Antibody mutations against a Flavobacteriales endonuclease

The target is an endonuclease from Flavobacteriales: MATVYIIYSDSIDTFYIGSCISFEARIMEHNLCKYPHAFTRRAKDWKPFLKIDNLDLCLARKIERHLKNMKSRKYLQNLKKYPEISQRLIARYQAEVFR

The starting antibody Fv, with heavy (H:) and light (L:) chains each numbered sequentially: VH: EVQLVQSGAEVKKPGSSVKVSCKASGGTFRDYLISWVRQAPGQGLEWMGVIDPYDGFANYAQKFQGRVTITADESTSTAYMELSSLRSEDTAVYYCARTDPDTPPYDYWGQGTLVTVSS VL: NFMLTQPHSVSESPGKTVTISCTRSSGSIGDYDVQWYQQRPGSAPTTVIYEYSNRPSGVPDRFSGSIDSSSNSASLTISGLKTEDEADYYCQSGFDVDSDSVFGGGTKLTVL

Backbone model:
């Protein structure tokens, strides 16, 4: 099972979108700068903003790509405020997987 | 096969607005995002914004914020880009292109629409 | 925002190999996917490389993509050049949030 996650850094006022199998390990690795060439190396105060758990790997990749393609912090804020948006994304892209 | 067919060329005066259409066929219109990219004569490509026709949410490049509006009409499978307060530097070919999370970004492009802004 | 810098033009003979660079001005080249587009005169662009090094179906394997973290750049390499490869080539990248999708300035490839 996979997770789509959105993390935020107060120090640089920036969001990052990713997907993983273990969210807790992944956010710790970002904050320890384990990925020295990754975008997230720019800060050490990454914190959870939102996560969407219990996804099939293919579905998680589709949702991650969707969020990245929208390129909008307003969209991410709406996603957190209105849980039905993530539910609609799951339903939308789960149907595409089975088509 | 996915096809994107755009509206015809337009000649506009400075200060006016233009609305370019992009009609999609093939696939399900709600399943992919539509981006708008322009190219001034002899220049490179410039991203303008993106829309998700599924819910109508659009996001715009900073340069065009306040002057561009991107909309979609699912019933006609058509996306629109409207650019206001036109200037001579807005003379360009305007392209629509699709993005699907499962395929290469911008895997299909419209034929382009020339917009000429002349005084 | 950031810039992607490409050489204005490159030229090479049929059968040879050319490499077109795409240097990112800020942020790491490896943080966000890089795409390459080919645009022949009078035509819309078409994708030749996506996600750094993948070829869409129908793109010949003589097109390849790579990145170099030390120079903060991506490269499109075309081997076995053919006259039909003469075109403009654009790299493209971006950020996930609050940023534009950015294209490089373009490179005109001439096959002599």
């Amino acid at each position: 099972m996979a997770t789509v996650y959105i993390i935020y850094s107060d120090s640089i006022d920036t969001f990052y979108i990713g997907s993983c199998i273990s969210f807790e390990a992944r956010i710790m690795e970002h904050n320890l700068c384990k990925y020295p060439h990754a975008f997230t190396r720019r800060a050490k105060d990454w914190k959870p903003f939102l996560k969407i758990d219990n996804l099939d790997l293919c579905l998680a990749r589709k949702i991650e790509r969707h969020l990245k393609n929208m390129k909008s912090r307003k969209y991410l804020q709406n996603l957190k405020k209105y849980p039905e948006i993530s539910q609609r994304l799951i339903a939308r892209y789960q149907a595409e997987v089975f088509r | 096969e996915v096809q994107l067919v755009q509206s015809g060329a337009e000649v506009k005066k400075p200060g006016s607005s233009v609305k370019v259409s992009c009609k999609a066929s093939g696939g399900t219109f709600r399943d992919y995002l539509i981006s708008w990219v322009r190219q001034a004569p002899g220049q490179g490509l410039e991203w303008m914004g993106v829309i998700d026709p599924y819910d109508g949410f659009a996001n715009y490049a900073q340069k065009f914020q306040g002057r561009v509006t991107i909309t979609a009409d699912e019933s006609t499978s058509t996306a629109y880009m409207e650019l206001s307060s036109l200037r001579s530097e807005d003379t360009a070919v305007y392209y629509c292109a699709r993005t699907d999370p499962d395929t290469p970004p911008y895997d299909y492009w419209g034929q382009g629409t020339l917009v000429t802004v002349s005084s | 925002n950031f810039m992607l810098t490409q050489p204005h033009s490159v030229s090479e003979s049929p059968g040879k190999t050319v490499t077109i660079s795409c240097t990112r001005s800020s942020g790491s080249i490896g943080d966000y996917d890089v795409q390459w587009y080919q645009q022949r005169p009078g035509s819309a662009p078409t994708t030749v490389i996506y996600e750094y090094s993948n070829r869409p179906s129908g793109v010949p394997d003589r097109f390849s993509g790579s990145i170099d973290s030390s120079s903060n750049s991506a490269s499109l390499t075309i081997s076995g050049l053919k006259t039909e490869d003469e075109a403009d080539y654009y790299c493209q990248s971006g950020f996930d949030v609050d940023s534009d999708s950015v294209f490089g300035g373009g490179t005109k490839l001439t096959v002599l």

All structures and outcomes here come from computation, not from laboratory measurement.

The first trial is L:Ser28→Thr, in CDR-L1, where the serine only grazes the target's Arg41. Is the variant predicted to bind worse than the starting design? No, it is about equivalent. The threonine hydrogen-bonds to Arg41, and H:Thr99 settles against the target's Asn69, but these contacts bring no clear advantage. The starting design remains the baseline, the best design so far.

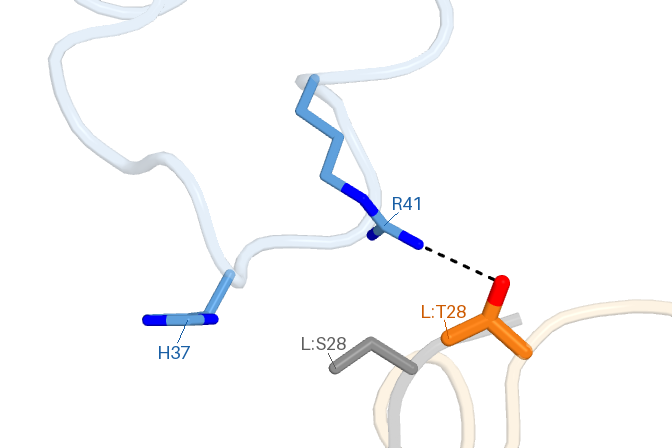
L:Ser28→Thr near target His37 and Arg41, with the old side chain gray, the new one orange and target residues blue. Dashes in these pictures mark polar contacts in a single prediction; the description keeps to bonds found in a majority of the models.

H:Phe57, in CDR-H2, lies against the target's Met70, Ser72, Lys74 and Tyr75. Can H:Phe57→Lys be regarded as beneficial for predicted binding? No, it is highly detrimental. The variant has no reliably modelled pose. Probably the patch needs the ring's broad nonpolar surface, and a positive charge sits poorly beside Lys74.

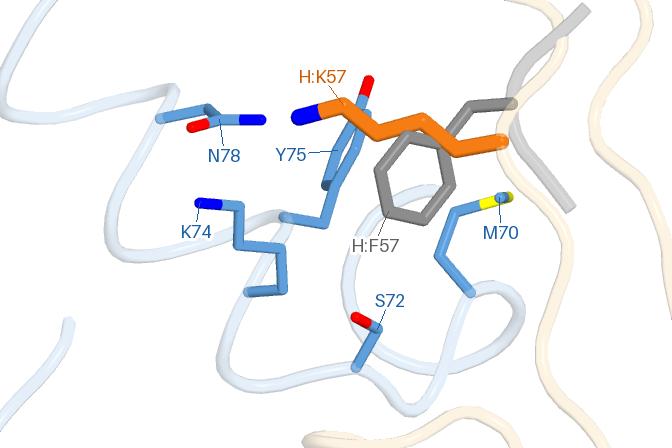
H:Phe57→Lys laid onto the baseline pose, with target Met70, Ser72, Lys74 and Tyr75.

In CDR-H3, H:Pro101 rests on the target's Lys62 and Tyr93, and its backbone hydrogen-bonds to Arg65. Is H:Pro101→Gly predicted to be better, worse or tied? Far worse, and its placement on the target is uncertain. Glycine removes the ring and frees the backbone, which likely costs both packing and loop shape.

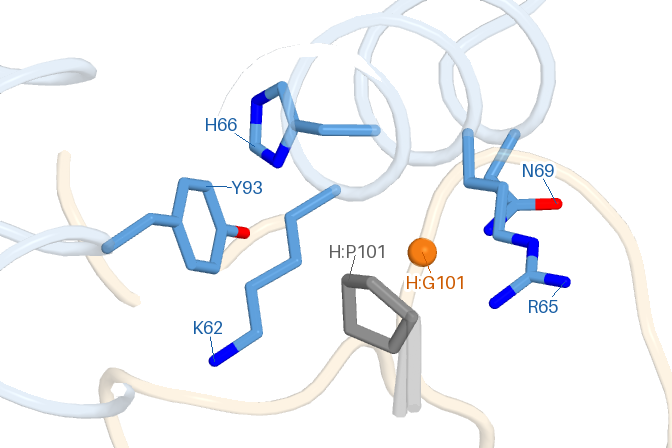
H:Pro101→Gly laid onto the baseline pose, with target Lys62, Arg65 and Tyr93.

L:Val97, in CDR-L3, nestles among the target's Phe15, Ile17, Arg73 and Leu76. Does predicted binding survive L:Val97→Asp intact? No, it weakens. The new contacts cannot be assigned with confidence, but burying a carboxylate in this largely hydrophobic patch is probably costly, even with an arginine nearby.

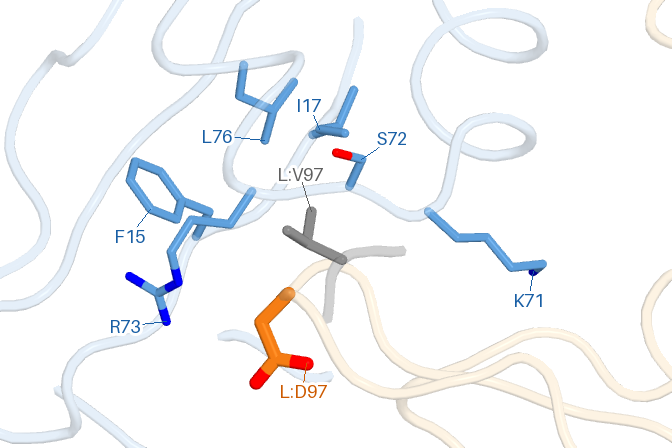
L:Val97→Asp with target Phe15, Ile17, Arg73 and Leu76.

In the same loop, L:Ser101 just brushes the target's Lys71. Would you keep L:Ser101→Asn or drop it? Keep it; predicted binding improves. The asparagine packs against Lys71, so its longer reach may fill a gap that serine leaves open. This variant becomes the baseline.

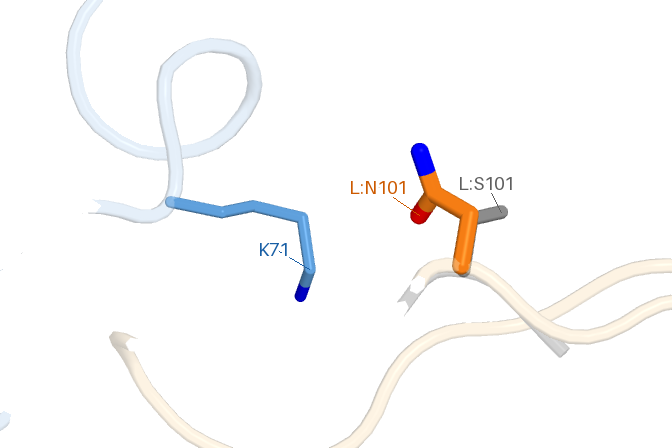
L:Ser101→Asn beside target Lys71.

H:Asp52, in CDR-H2, touches the target's Met70 and forms a salt bridge with its Arg92. Is H:Asp52→Lys expected to bind worse than the baseline? Yes, far worse, and no trustworthy pose emerges. Reversing the charge presumably turns attraction to Arg92 into repulsion.

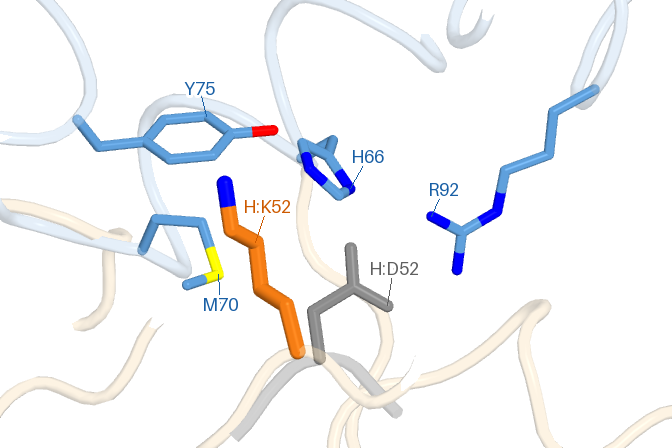
H:Asp52→Lys laid onto the baseline pose, with target Met70 and Arg92.

H:Phe57→Asp replaces the ring that covers the target's Met70, Ser72, Lys74 and Tyr75. Does it benefit modelled engagement of the target? No, it does great harm, and the binding geometry is unresolved. An acid might seem a match for Lys74, but both charges fail at this position, which points to the lost aromatic packing as the shared cause.

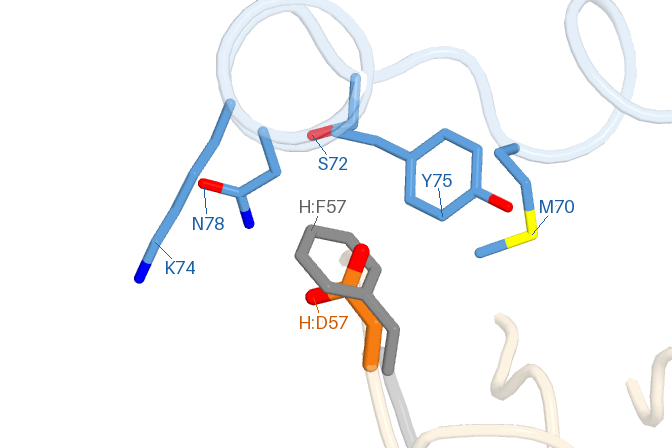
H:Phe57→Asp laid onto the baseline pose, with target Met70, Ser72, Lys74 and Tyr75.

In the current baseline, L:Phe95 of CDR-L3 makes only glancing contact with the target's Lys71. Does L:Phe95→Asp come out better, worse or tied in the prediction? Roughly tied. The new residue's backbone hydrogen-bonds to Lys71, while L:Val97 loses contact with the target's Ile17 and Leu76, and L:Asp98 loses a hydrogen bond to the backbone of target Arg73. The gain and losses may offset each other, and the phenylalanine stays.

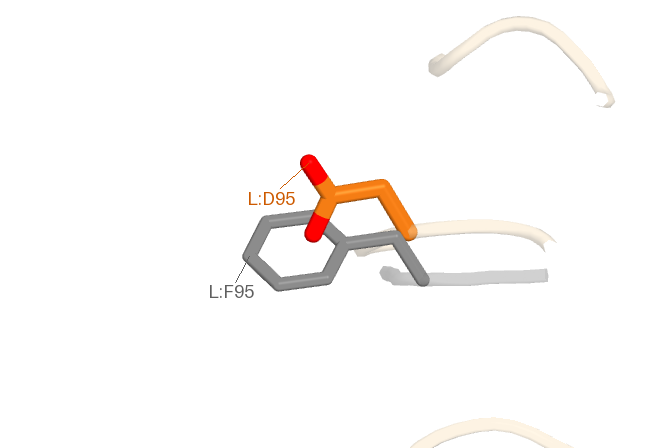
L:Phe95→Asp, with no target residue near enough to be drawn.

H:Phe57→Lys comes up again, now in the design carrying L:Asn101, where the ring still meets the target's Met70, Ser72, Lys74 and Tyr75. Does computed binding hold up in this setting? No, it weakens sharply, again without a dependable pose. The light-chain mutation apparently does nothing to relieve the need for this ring.

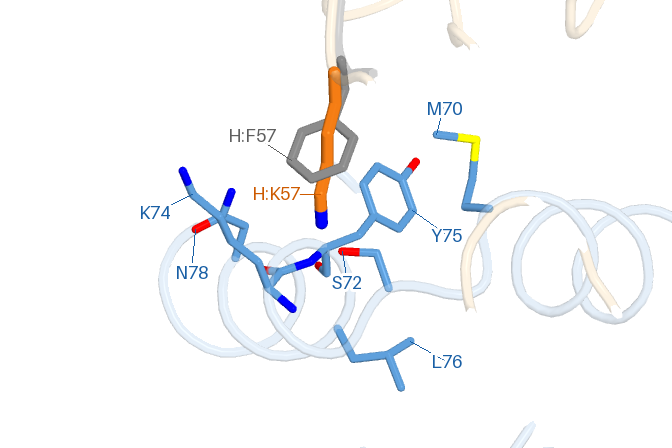
H:Phe57→Lys laid onto the baseline pose, with target Met70, Ser72, Lys74, Tyr75 and Leu76.

H:Asp100, in CDR-H3, sits close to another acid, the target's Glu96. Would you keep H:Asp100→Leu or drop it? Keep it; binding is predicted to improve. The leucine makes no consistent contact with the target here. Elsewhere, L:Val97 gains a backbone hydrogen bond with target Ser72, L:Asp98 loses hydrogen bonds to the backbones of target Lys71 and Arg73, and L:Asn101 slips off Lys71. Relief of charge repulsion is the likeliest reason for the gain, and the mutation joins the baseline.

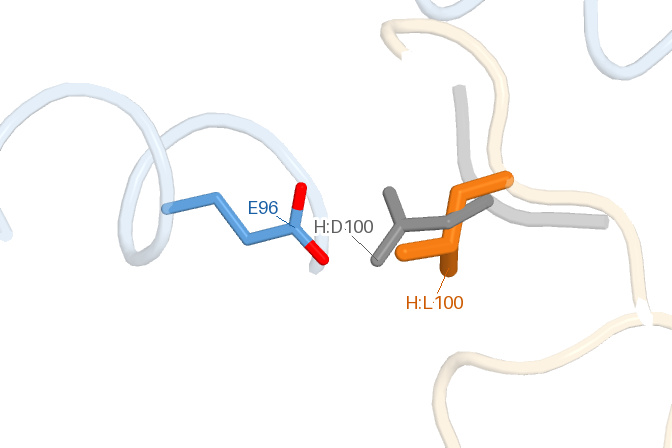
H:Asp100→Leu near target Glu96.

L:Asp96, in CDR-L3, now forms a salt bridge with the target's Arg42 and hydrogen-bonds through its backbone to Lys71. Is L:Asp96→Thr a poorer predicted binder than the baseline? Yes, it is worse. The threonine loses both interactions and only skims Lys71. L:Asp31 also trades its salt bridge with target Arg41 for a hydrogen bond to the backbone of target Phe39. A neutral side chain probably serves this basic surface less well than an acid.

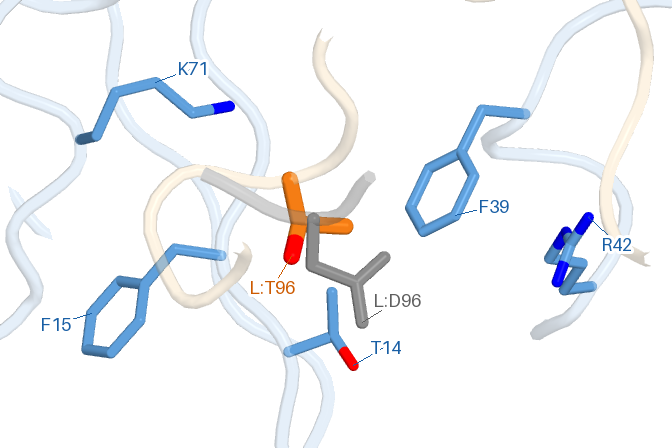
L:Asp96→Thr with target Phe39, Arg42 and Lys71.

H:Thr99, in CDR-H3, has only slight contact with the target's Asn69. Can H:Thr99→Lys be counted as helpful to predicted binding? No, it is strongly detrimental, and the complex cannot be modelled with confidence. So small a contact does not explain the loss. Lysine may be too long for the space, or its charge may be unwelcome near a basic target surface.

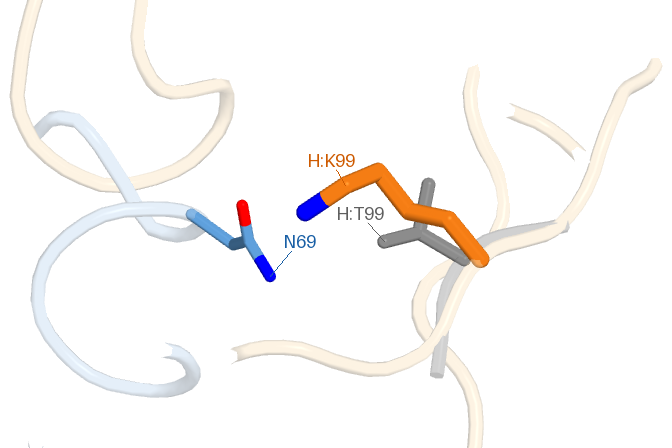
H:Thr99→Lys laid onto the baseline pose, with target Asn69.

L:Asp98, in CDR-L3, lies against the target's Ser72 and Arg73 and forms a salt bridge with the latter. Does modelled binding come through L:Asp98→Met intact? No, it weakens greatly, leaving no convincing pose. Methionine can pack but cannot pair with the arginine's charge, which suggests that the salt bridge is an important anchor.

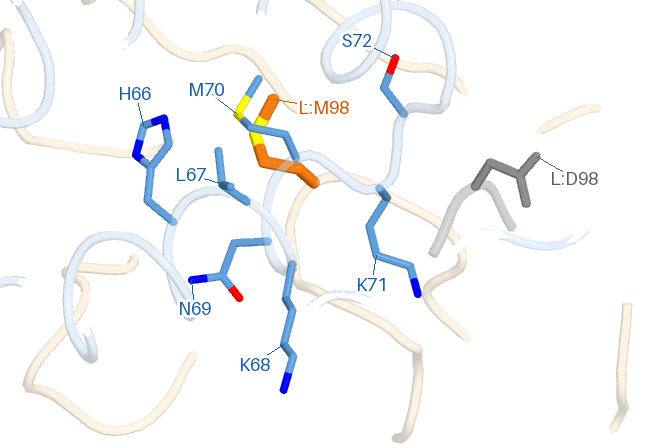
L:Asp98→Met laid onto the baseline pose, with the target stretch from His66 to Ser72.

H:Tyr32, in CDR-H1, hardly reaches the target's Arg92. Is the prediction for H:Tyr32→Asp better, worse or a tie? Worse. The aspartate also hardly reaches Arg92 and forms no salt bridge. Across the interface, L:Val97 swaps its backbone hydrogen bond with target Ser72 for packing, and a backbone hydrogen bond to target Lys71 is lost at L:Asp96 and gained at L:Asp98. These shifts offer no clear explanation, though the tyrosine may help support the heavy-chain loops.

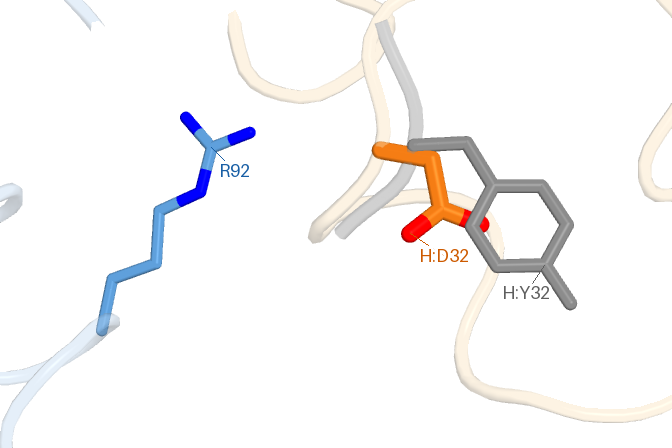
H:Tyr32→Asp near target Arg92.

L:Tyr32, in CDR-L1, leans on the target's Phe39. Would you keep L:Tyr32→Asn or drop it? Keep it; computed binding improves. The asparagine has no lasting target contact, but L:Phe95 now packs against Phe39, and L:Asp96 gains packing and a salt bridge with target Lys68. Backbone hydrogen bonds from L:Asp96 to target Lys71 and from L:Val97 to target Ser72 are lost. The smaller residue may give CDR-L3 room to settle more favorably, and the mutation is carried forward.

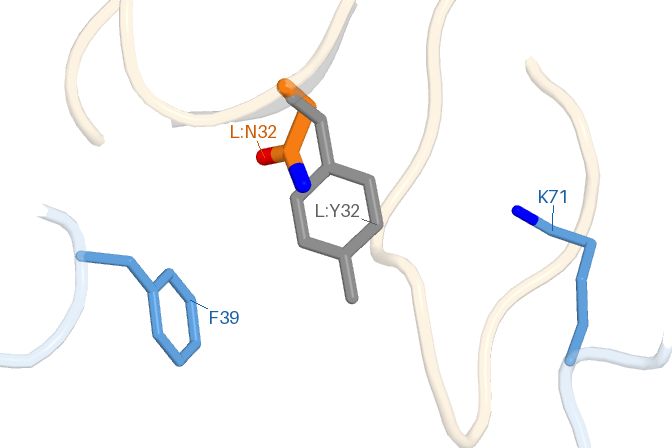
L:Tyr32→Asn with target Phe39 and Lys71.

The best design overall combines L:Ser101→Asn, H:Asp100→Leu and L:Tyr32→Asn. It is predicted to bind far better than the start, and its interface is modelled with confidence.

Its sequence is: VH: EVQLVQSGAEVKKPGSSVKVSCKASGGTFRDYLISWVRQAPGQGLEWMGVIDPYDGFANYAQKFQGRVTITADESTSTAYMELSSLRSEDTAVYYCARTLPDTPPYDYWGQGTLVTVSS VL: NFMLTQPHSVSESPGKTVTISCTRSSGSIGDNDVQWYQQRPGSAPTTVIYEYSNRPSGVPDRFSGSIDSSSNSASLTISGLKTEDEADYYCQSGFDVDSDNVFGGGTKLTVL

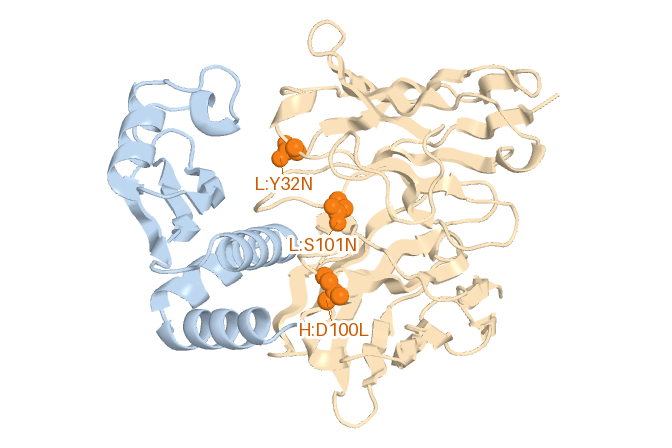
The whole final complex, with the target pale blue, the binder pale orange and the side chains that differ from the start as orange spheres.

What does this target want from a binder? The predictions favor nonpolar anchors surrounded by well-placed acids. The anchors are an aromatic ring at H:57 over the target's Met70 and Tyr75, proline at H:101 against its Lys62 and Tyr93, and a hydrophobic residue at L:97 among its Phe15, Ile17 and Leu76. The acids are H:Asp52 for target Arg92, L:Asp98 for target Arg73, and L:Asp96 for target Lys68 or Arg42.

Around that core, the predictions favor asparagine at L:101, which meets target Lys71 in the final model, and an uncharged leucine at H:100, which there reaches target Arg99. They also prefer the smaller asparagine to tyrosine at L:32, with L:Phe95 covering target Phe39, and they favor leaving H:Tyr32 and H:Thr99 in place despite their faint contacts.

They disfavor charging the nonpolar anchors, loosening CDR-H3 with glycine, removing paired acids and introducing lysine at H:52, H:57 or H:99. Although the target surface is basic, none of the added aspartates improves predicted binding. An acid seems to pay where it reaches a positive partner, and to cost where it faces only the target's Glu96.